Target, a glutaredoxin domain-containing protein from Sporosarcina globispora: MKMYTKTVCPKCMVAKSFFDNNDILYEAINLDQNESARDELVSKGFMAAPIVEFEGKYYTNMNEFQELVDQLS

Starting nanobody, numbered sequentially along the chain: QVQLQESGGGSVQPGGSLTLSCAASGYTGYIEAEGWFRQAPGKENEGVAAINAGTGYTTYADSVKGRFTISRDNAKDTVYLRMNSLKPEDTAIYYCASDIYSYETGRDLSYWGQGTQVTVSS

Modelled complex:
Amino acid sequence: MKMYTKTVCPKCMVAKSFFDNNDILYEAINLDQNESARDELVSKGFMAAPIVEFEGKYYTNMNEFQELVDQLS
Amino acid sequence: QVQLQESGGGSVQPGGSLTLSCAASGYTGYIEAEGWFRQAPGKENEGVAAINAGTGYTTYADSVKGRFTISRDNAKDTVYLRMNSLKPEDTAIYYCASDIYSYETGRDLSYWGQGTQVTVSS
């Protein structure tokens, strides 16, 4: 599981805390420090962090994050 | 145009308290989440606290847990950071940031203010 983040990102802080409190492991990738990853996500139509990638699927809001946590618990 | 106006910064002695405020205006859409970030001299930006505007879910950096409280008045579009038991290590410029869903673009946009200085020294 990968979480794409930005350095100044309130939604990212909330998402990280949500997954951490549910004991879900993820690799955080900061798009402000990874231009290649940022460009790839932009080419797929993703413009705002956080973006969670798991098993080739992308999740972008708290309802979807809750569904993912429920699946993995 | 979107404006985030921080206030409440200043100088206090160790153990003191301050409350920061950030008022958002000039947007078309709704606020999804807000947070406080800080930058001390010679250091990178650190997330301090964040709140989801819809659910009220809050989170804190480990370094401030139990001392700082984030809250939001949705009717006023204002987020607060109550800082208690302040330490010299809390000295920084504090920025509020807002993630706003824009009705104009149909996308999330991020904004942050000019910053307010907090100085904790004896």

All structures and effects described here come from computation, and none has been measured in an experiment.

## Mutant 1: E34I

The nanobody's E34, in CDR1, only grazes target P10. What happens when E34I replaces its charge with a hydrophobic side chain?

Result: The change is predicted to be harmless, and the starting design remains the baseline. I34 stays just as marginal to P10, which suggests that this position contributes little to the interface.

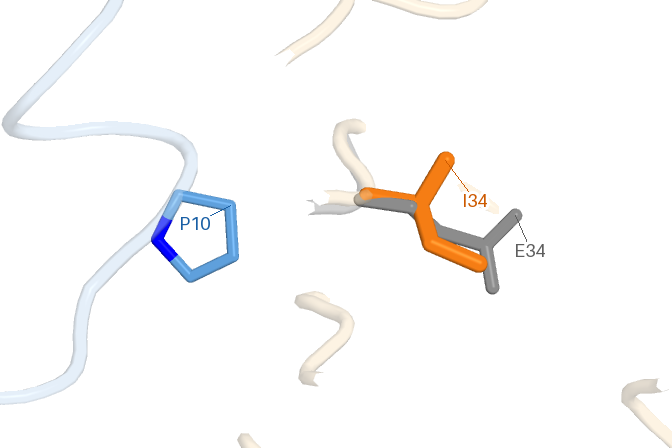
E34I beside target P10, with the old side chain in gray, the new one in orange and target residues in blue. Dashes in these pictures mark polar contacts in a single prediction; the description keeps to bonds found in a majority of the models.

## Mutant 2: D108Q

In CDR3, D108 forms a salt bridge with target K11. How does the uncharged amide of D108Q compare?

Result: No real difference is predicted, so D108 stays. Q108 lies against target K11 and A48, and hydrogen bonds to K11 and the backbone of A49. These contacts may make up for the missing salt bridge.

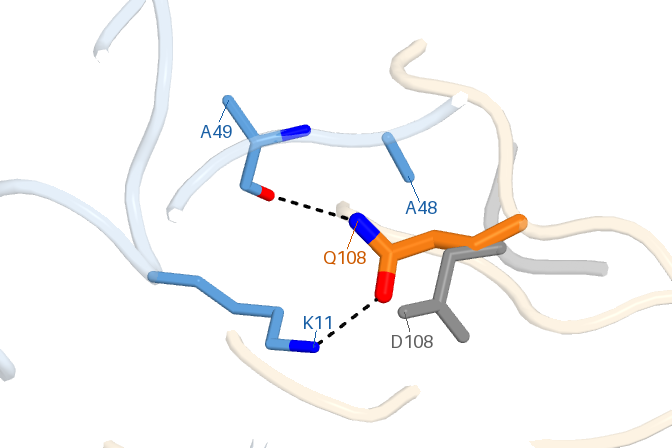
D108Q with target K11, A48 and A49.

## Mutant 3: D108E

What if the acid paired with target K11 keeps its charge but grows by one carbon, as in D108E?

Result: This too is predicted to be harmless, and the baseline stands. E108 preserves the salt bridge and rests against target K11 and A48, with no evident gain from the longer reach.

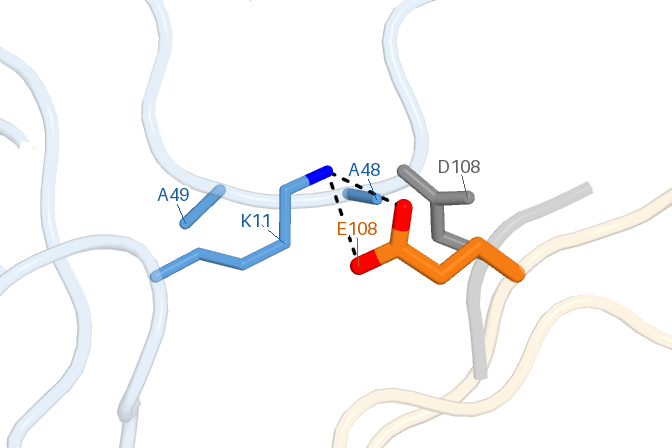
D108E with target K11, A48 and A49.

## Mutant 4: A50F and D99Y

A50 in CDR2 sits against target P10 and M13. D99 in CDR3 touches target P10 and K11 and hydrogen bonds to the K11 backbone. What do the aromatic rings of A50F and D99Y do here?

Result: The pair is predicted to be very harmful and is dropped. No reliable binding pose emerges. The rings may crowd the helix carrying target P10, but neither change can be singled out.

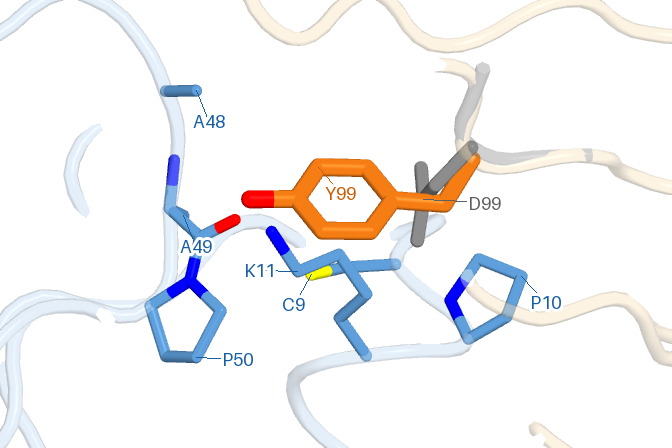
D99Y laid onto the baseline pose, near target C9, P10, K11 and A48 to P50.

## Mutant 5: A50E

With A50E alone, how does an acid fare where alanine meets target P10 and M13?

Result: The prediction is strongly harmful, with no dependable pose, so A50 is kept. Glutamate is larger than alanine and charged, and both traits probably suit this nonpolar spot poorly.

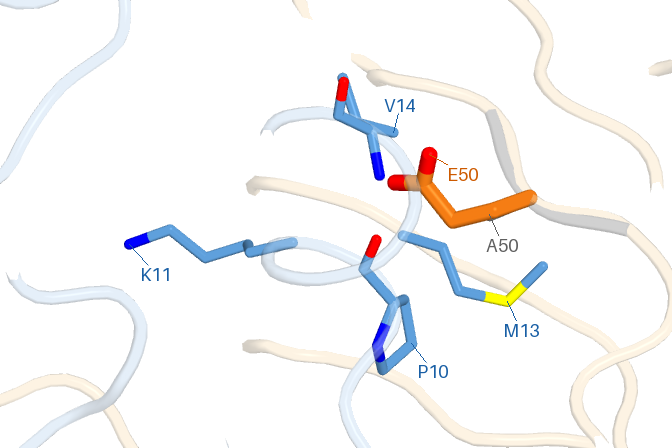
A50E laid onto the baseline pose, near target P10, K11, M13 and V14.

## Mutant 6: Y57G and D108E

Y57 in CDR2 leans on target V14 and S17 and hydrogen bonds to S17 and N21, while D108 pairs with target K11. What follows from combining Y57G with D108E?

Result: Together they are predicted to be harmless, leaving the baseline as it is. G57 has no lasting target contact, E108 keeps the salt bridge, and the nanobody's N45 now meets target V8. Since D108E alone is neutral, Y57 appears more dispensable than its contacts suggest.

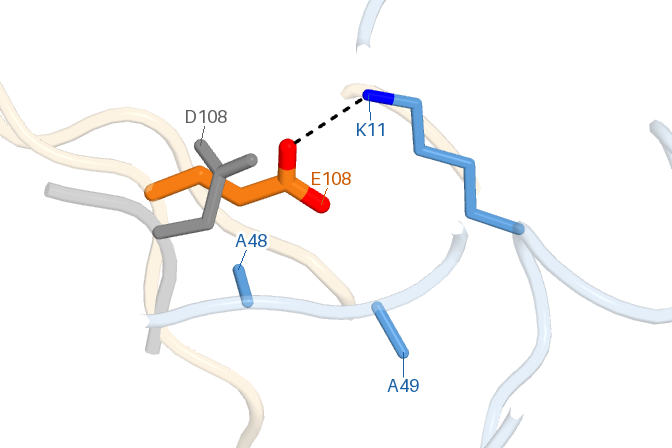
D108E in the double mutant, with target K11, A48 and A49.

## Mutant 7: G35L, A97T and R107G

G35 in CDR1 just brushes target P10. In CDR3, A97 rests on that proline and R107 on target M47. What is the effect of G35L, A97T and R107G together?

Result: The trio is predicted to be harmful and is set aside. L35 and T97 both meet target P10, and T97 reaches V8, but G107 loses M47. The nanobody's framework residue F37 also loses target C9, P10 and M13. Added bulk may displace F37, though the shortened side chain at 107 could matter too.

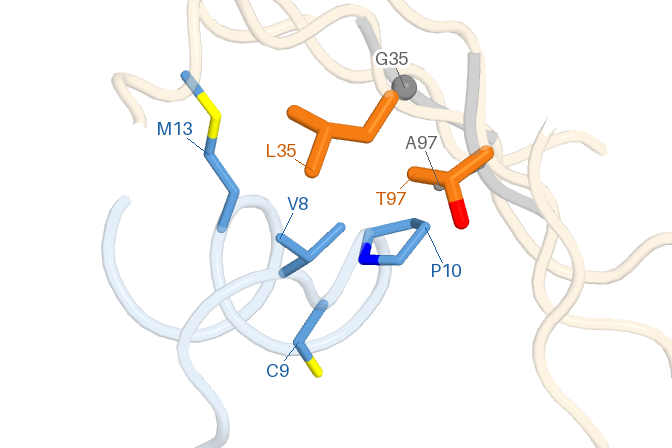
G35L and A97T with target V8, C9, P10 and M13.

## Mutant 8: A50W

A50 faces the nonpolar target residues P10 and M13. How does A50W, a large and mostly hydrophobic replacement, perform?

Result: A severely harmful effect is predicted, and A50 stays. The complex has no trustworthy pose. As both tryptophan and glutamate fare badly, limited room is a likely explanation.

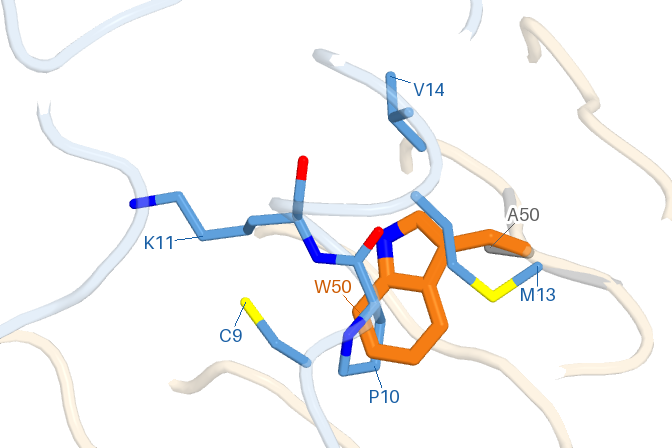
A50W laid onto the baseline pose, near target C9, P10, K11, M13 and V14.

## Mutant 9: D99L

D99 touches target P10 and K11 and hydrogen bonds to the K11 backbone. What happens with D99L, similar in shape but nonpolar?

Result: Leucine is predicted to be very harmful, yields no convincing pose and is discarded. Its side chain cannot hydrogen bond, so this position probably needs a polar group to meet the target's backbone.

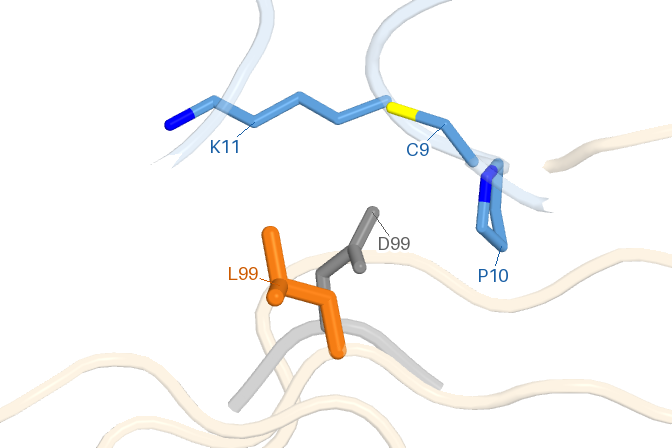
D99L with target C9, P10 and K11.

## Mutant 10: N52M, T105D and R107Y

N52 in CDR2 skims target V14 and M62. In CDR3, T105 has no consistent target contact, and R107 lies on target M47. How does a mutant with N52M, T105D and R107Y compare?

Result: The set is predicted to be helpful, and all three changes enter the baseline. M52 settles against target V14, Y107 keeps the contact with M47, and D105 stays clear of the target. Methionine and tyrosine plausibly suit these hydrophobic partners, although the credit cannot be divided.

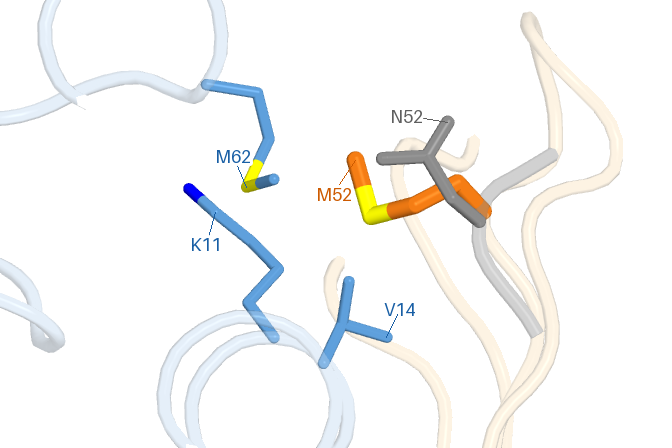
N52M with target K11, V14 and M62.

## Mutant 11: D108E

D108 still forms its salt bridge with target K11. Does D108E behave differently on the updated baseline?

Result: Once again it is predicted to be harmless, and D108 is retained. E108 lies along target K11 and keeps the charge pair, so either length of acid seems to serve.

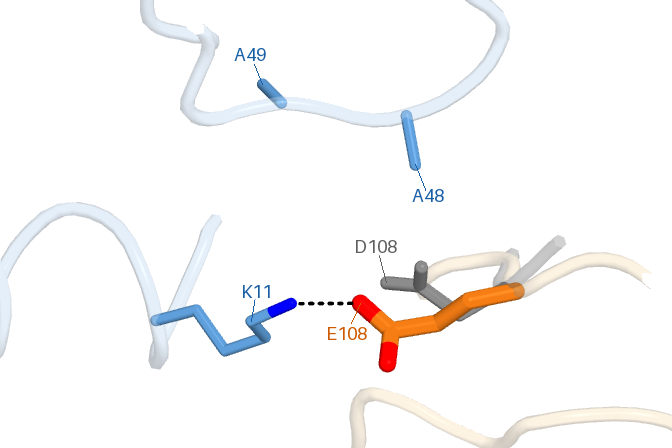
D108E on the updated baseline, with target K11, A48 and A49.

## Mutant 12: I51L and T59F

In CDR2, I51 makes no stable target contact, whereas T59 touches target M13, V14 and S17 and hydrogen bonds to S17. What comes of I51L with T59F?

Result: The prediction for this pair is harmful, so neither is kept. L51 only grazes target V14. F59 covers the same residues as threonine but cannot hydrogen bond to S17, and the nanobody's Y57 loses its bond to target N21. These polar losses may outweigh new packing by the nanobody's M52 and Y57.

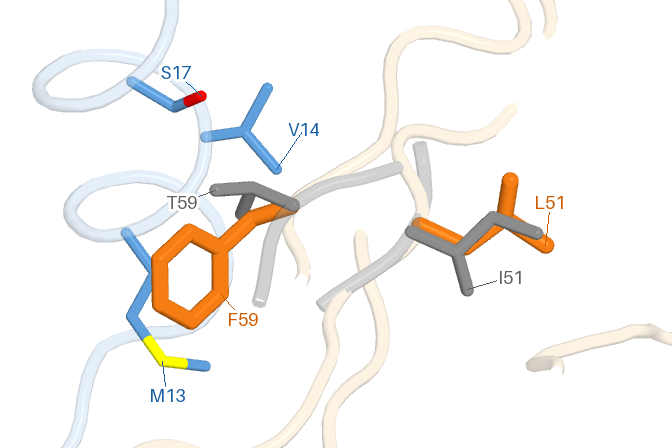
T59F and I51L with target M13, V14 and S17.

## Mutant 13: A50D

Aspartate is shorter than glutamate. How does A50D fare in alanine's place against target P10 and M13?

Result: It is predicted to be very harmful, and A50 remains. D50 still touches both residues, but the nanobody's F37 loses target M13 and its A33 loses target K11. Even modest extra bulk seems disruptive, and burying a charge probably adds to the cost.

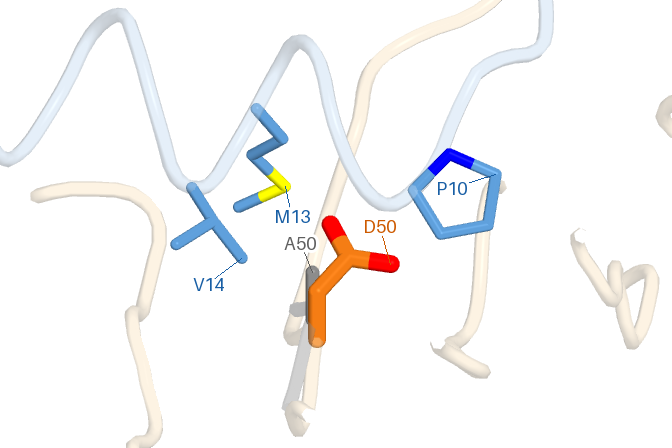
A50D with target P10, M13 and V14.

## Mutant 14: D99Q

D99 contacts target P10 and K11, with a hydrogen bond to the K11 backbone. What does the longer, neutral side chain of D99Q bring?

Result: Glutamine is predicted to be helpful and joins the baseline. Q99 keeps those contacts and adds a hydrogen bond to the backbone of target A49. An amide can both donate and accept hydrogen bonds, which likely lets it link the target's helix to the neighboring loop, as leucine cannot.

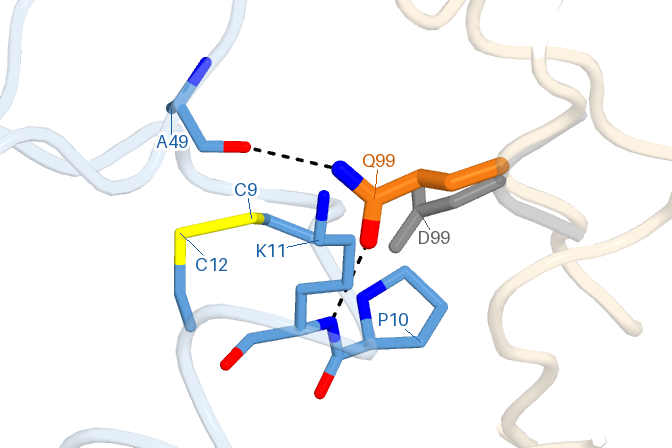
D99Q with target C9, P10, K11, C12 and A49.

## Mutant 15: T55S and S110F

Neither T55 in CDR2 nor S110 in CDR3 has a lasting contact with the target. What do T55S and S110F do together?

Result: A helpful effect is predicted, and both changes are carried into the baseline. S55 remains off the target, while F110 nestles against target K6, C9, A48 and A49. The ring's coverage of these loops is the likelier source of the gain, though it is not tested alone.

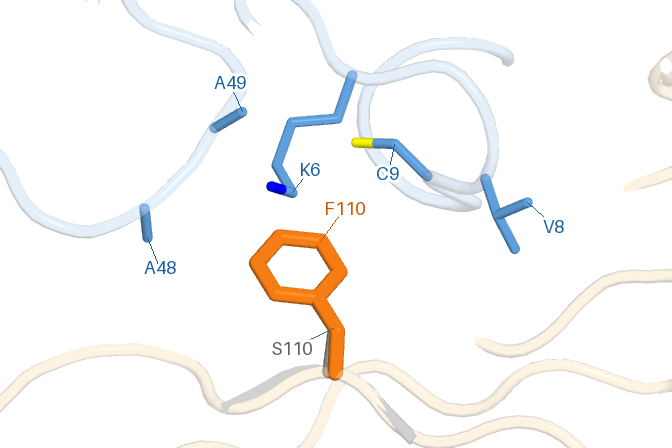
S110F with target K6, V8, C9, A48 and A49.

## Mutant 16: A50Y

On this baseline, A50 still sits against target P10 and M13. How does A50Y fit?

Result: Tyrosine is predicted to be harmful and is not adopted. Y50 touches both residues, but the nanobody's F37 loses target C9, P10 and M13. Crowding again seems likely, although the contacts do not explain why the penalty is milder than for tryptophan or the acids.

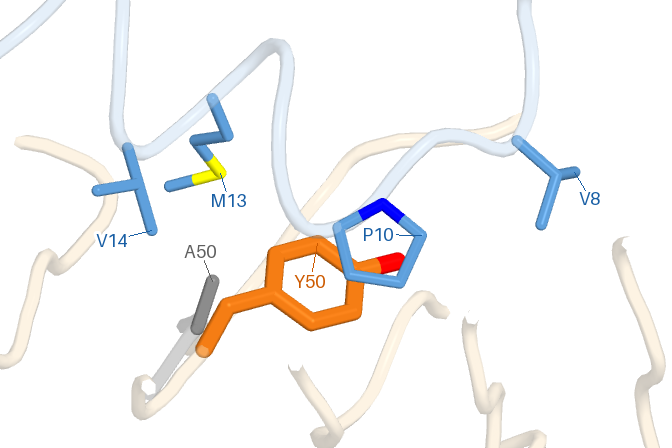
A50Y with target V8, P10, M13 and V14.

## Mutant 17: Y107D and F110R

Y107 lies on target M47, and F110 on target K6, C9, A48 and A49. What happens when Y107D and F110R exchange both rings for charges?

Result: The exchange is predicted to be harmful, so the rings stay. D107 hardly reaches target M47 and A48. R110 touches target K6, V8 and C9 and hydrogen bonds to the V8 backbone, but loses A48 and A49 and brings a positive charge close to K6. Repulsion and lost nonpolar contact may both contribute.

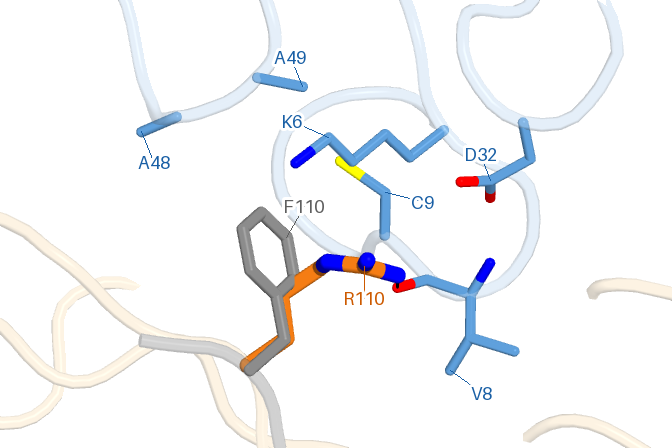
F110R with target K6, V8, C9, D32, A48 and A49.

## Mutant 18: G35L, A50Y and D108W

G35 lies at the fringe of target P10, A50 meets target P10 and M13, and D108 pairs with target K11. What is the outcome of enlarging all three through G35L, A50Y and D108W?

Result: This combination is predicted to be very harmful, gives no credible pose and is dropped. It fares worse than A50Y alone, perhaps through further crowding around target P10 or the loss of a polar partner for K11.

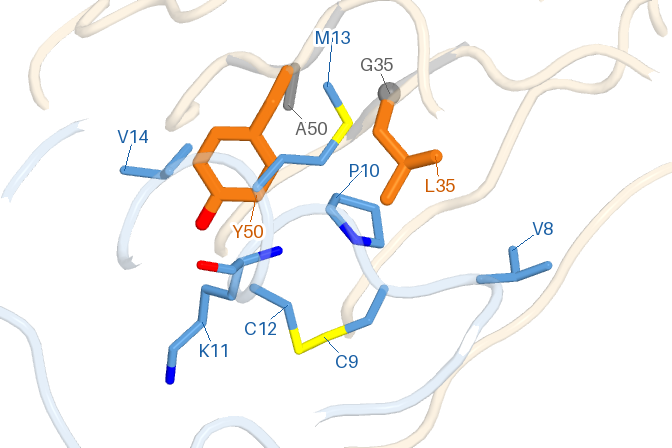
A50Y and G35L laid onto the baseline pose, near target V8 through V14.

## Mutant 19: A33L, D108N and F110I

A33 in CDR1 touches target P10 and K11, D108 pairs with K11, and F110 covers target K6, C9, A48 and A49. How do A33L, D108N and F110I fare together?

Result: The predicted effect is strongly harmful, and the baseline holds. L33 extends to target V14, but N108 only brushes K11 and A48, and I110 touches just V8 and C9. D108Q shows that the salt bridge can be replaced, so reduced loop coverage or bulk at 33 may matter more, though the causes are not separated.

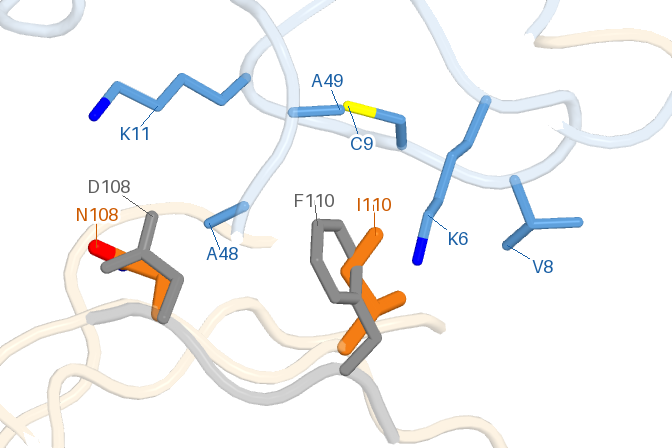
F110I and D108N with target K6, V8, C9, K11, A48 and A49.

## What this target wants from a binder

The best design is mutant 15, which carries N52M, T55S, D99Q, T105D, R107Y and S110F. It has a confidently modelled interface and is predicted to be far better than the starting nanobody.

Final sequence: QVQLQESGGGSVQPGGSLTLSCAASGYTGYIEAEGWFRQAPGKENEGVAAIMAGSGYTTYADSVKGRFTISRDNAKDTVYLRMNSLKPEDTAIYYCASQIYSYEDGYDLFYWGQGTQVTVSS

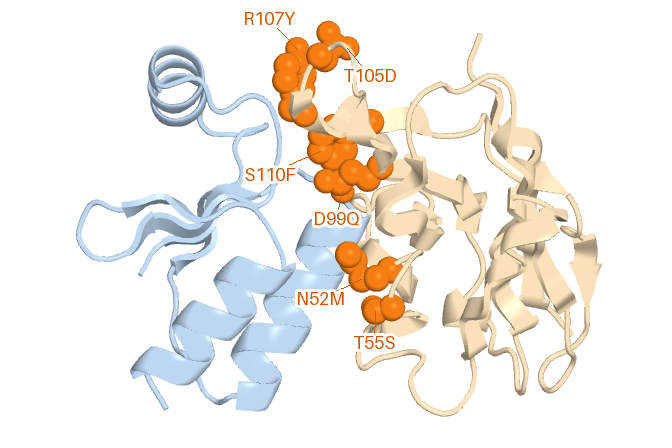
The final complex, with the target in pale blue, the nanobody in pale orange and the side chains that differ from the start as orange spheres.

The predictions favor a close fit around target P10 and M13, made by the nanobody's F37 and its small residues A33, G35, A50 and A97. The evidence is clearest for alanine at 50, where every replacement tried is predicted to be harmful.

Around target K11, they favor polar side chains. Glutamine at nanobody position 99 bonds to the backbone of target K11 and A49, and E32 and D108 supply salt bridges, although glutamate or glutamine serves about as well at 108.

Farther out, the favored design has hydrophobic contacts: M52 on target V14, Y107 on target M47, and F110 across target K6, C9, A48 and A49. Each arrives alongside other changes, so its individual value is inferred. The hydroxyl of the nanobody's T59, bonded to target S17, also seems worth keeping, while positions 34 and 57 appear tolerant.

The predictions argue against bulk or charge at nanobody position 50 and a nonpolar side chain at 99. With less certainty, they also disfavor charges in place of the rings at 107 and 110, and any added contact that pulls the nanobody's F37 away from target C9, P10 and M13.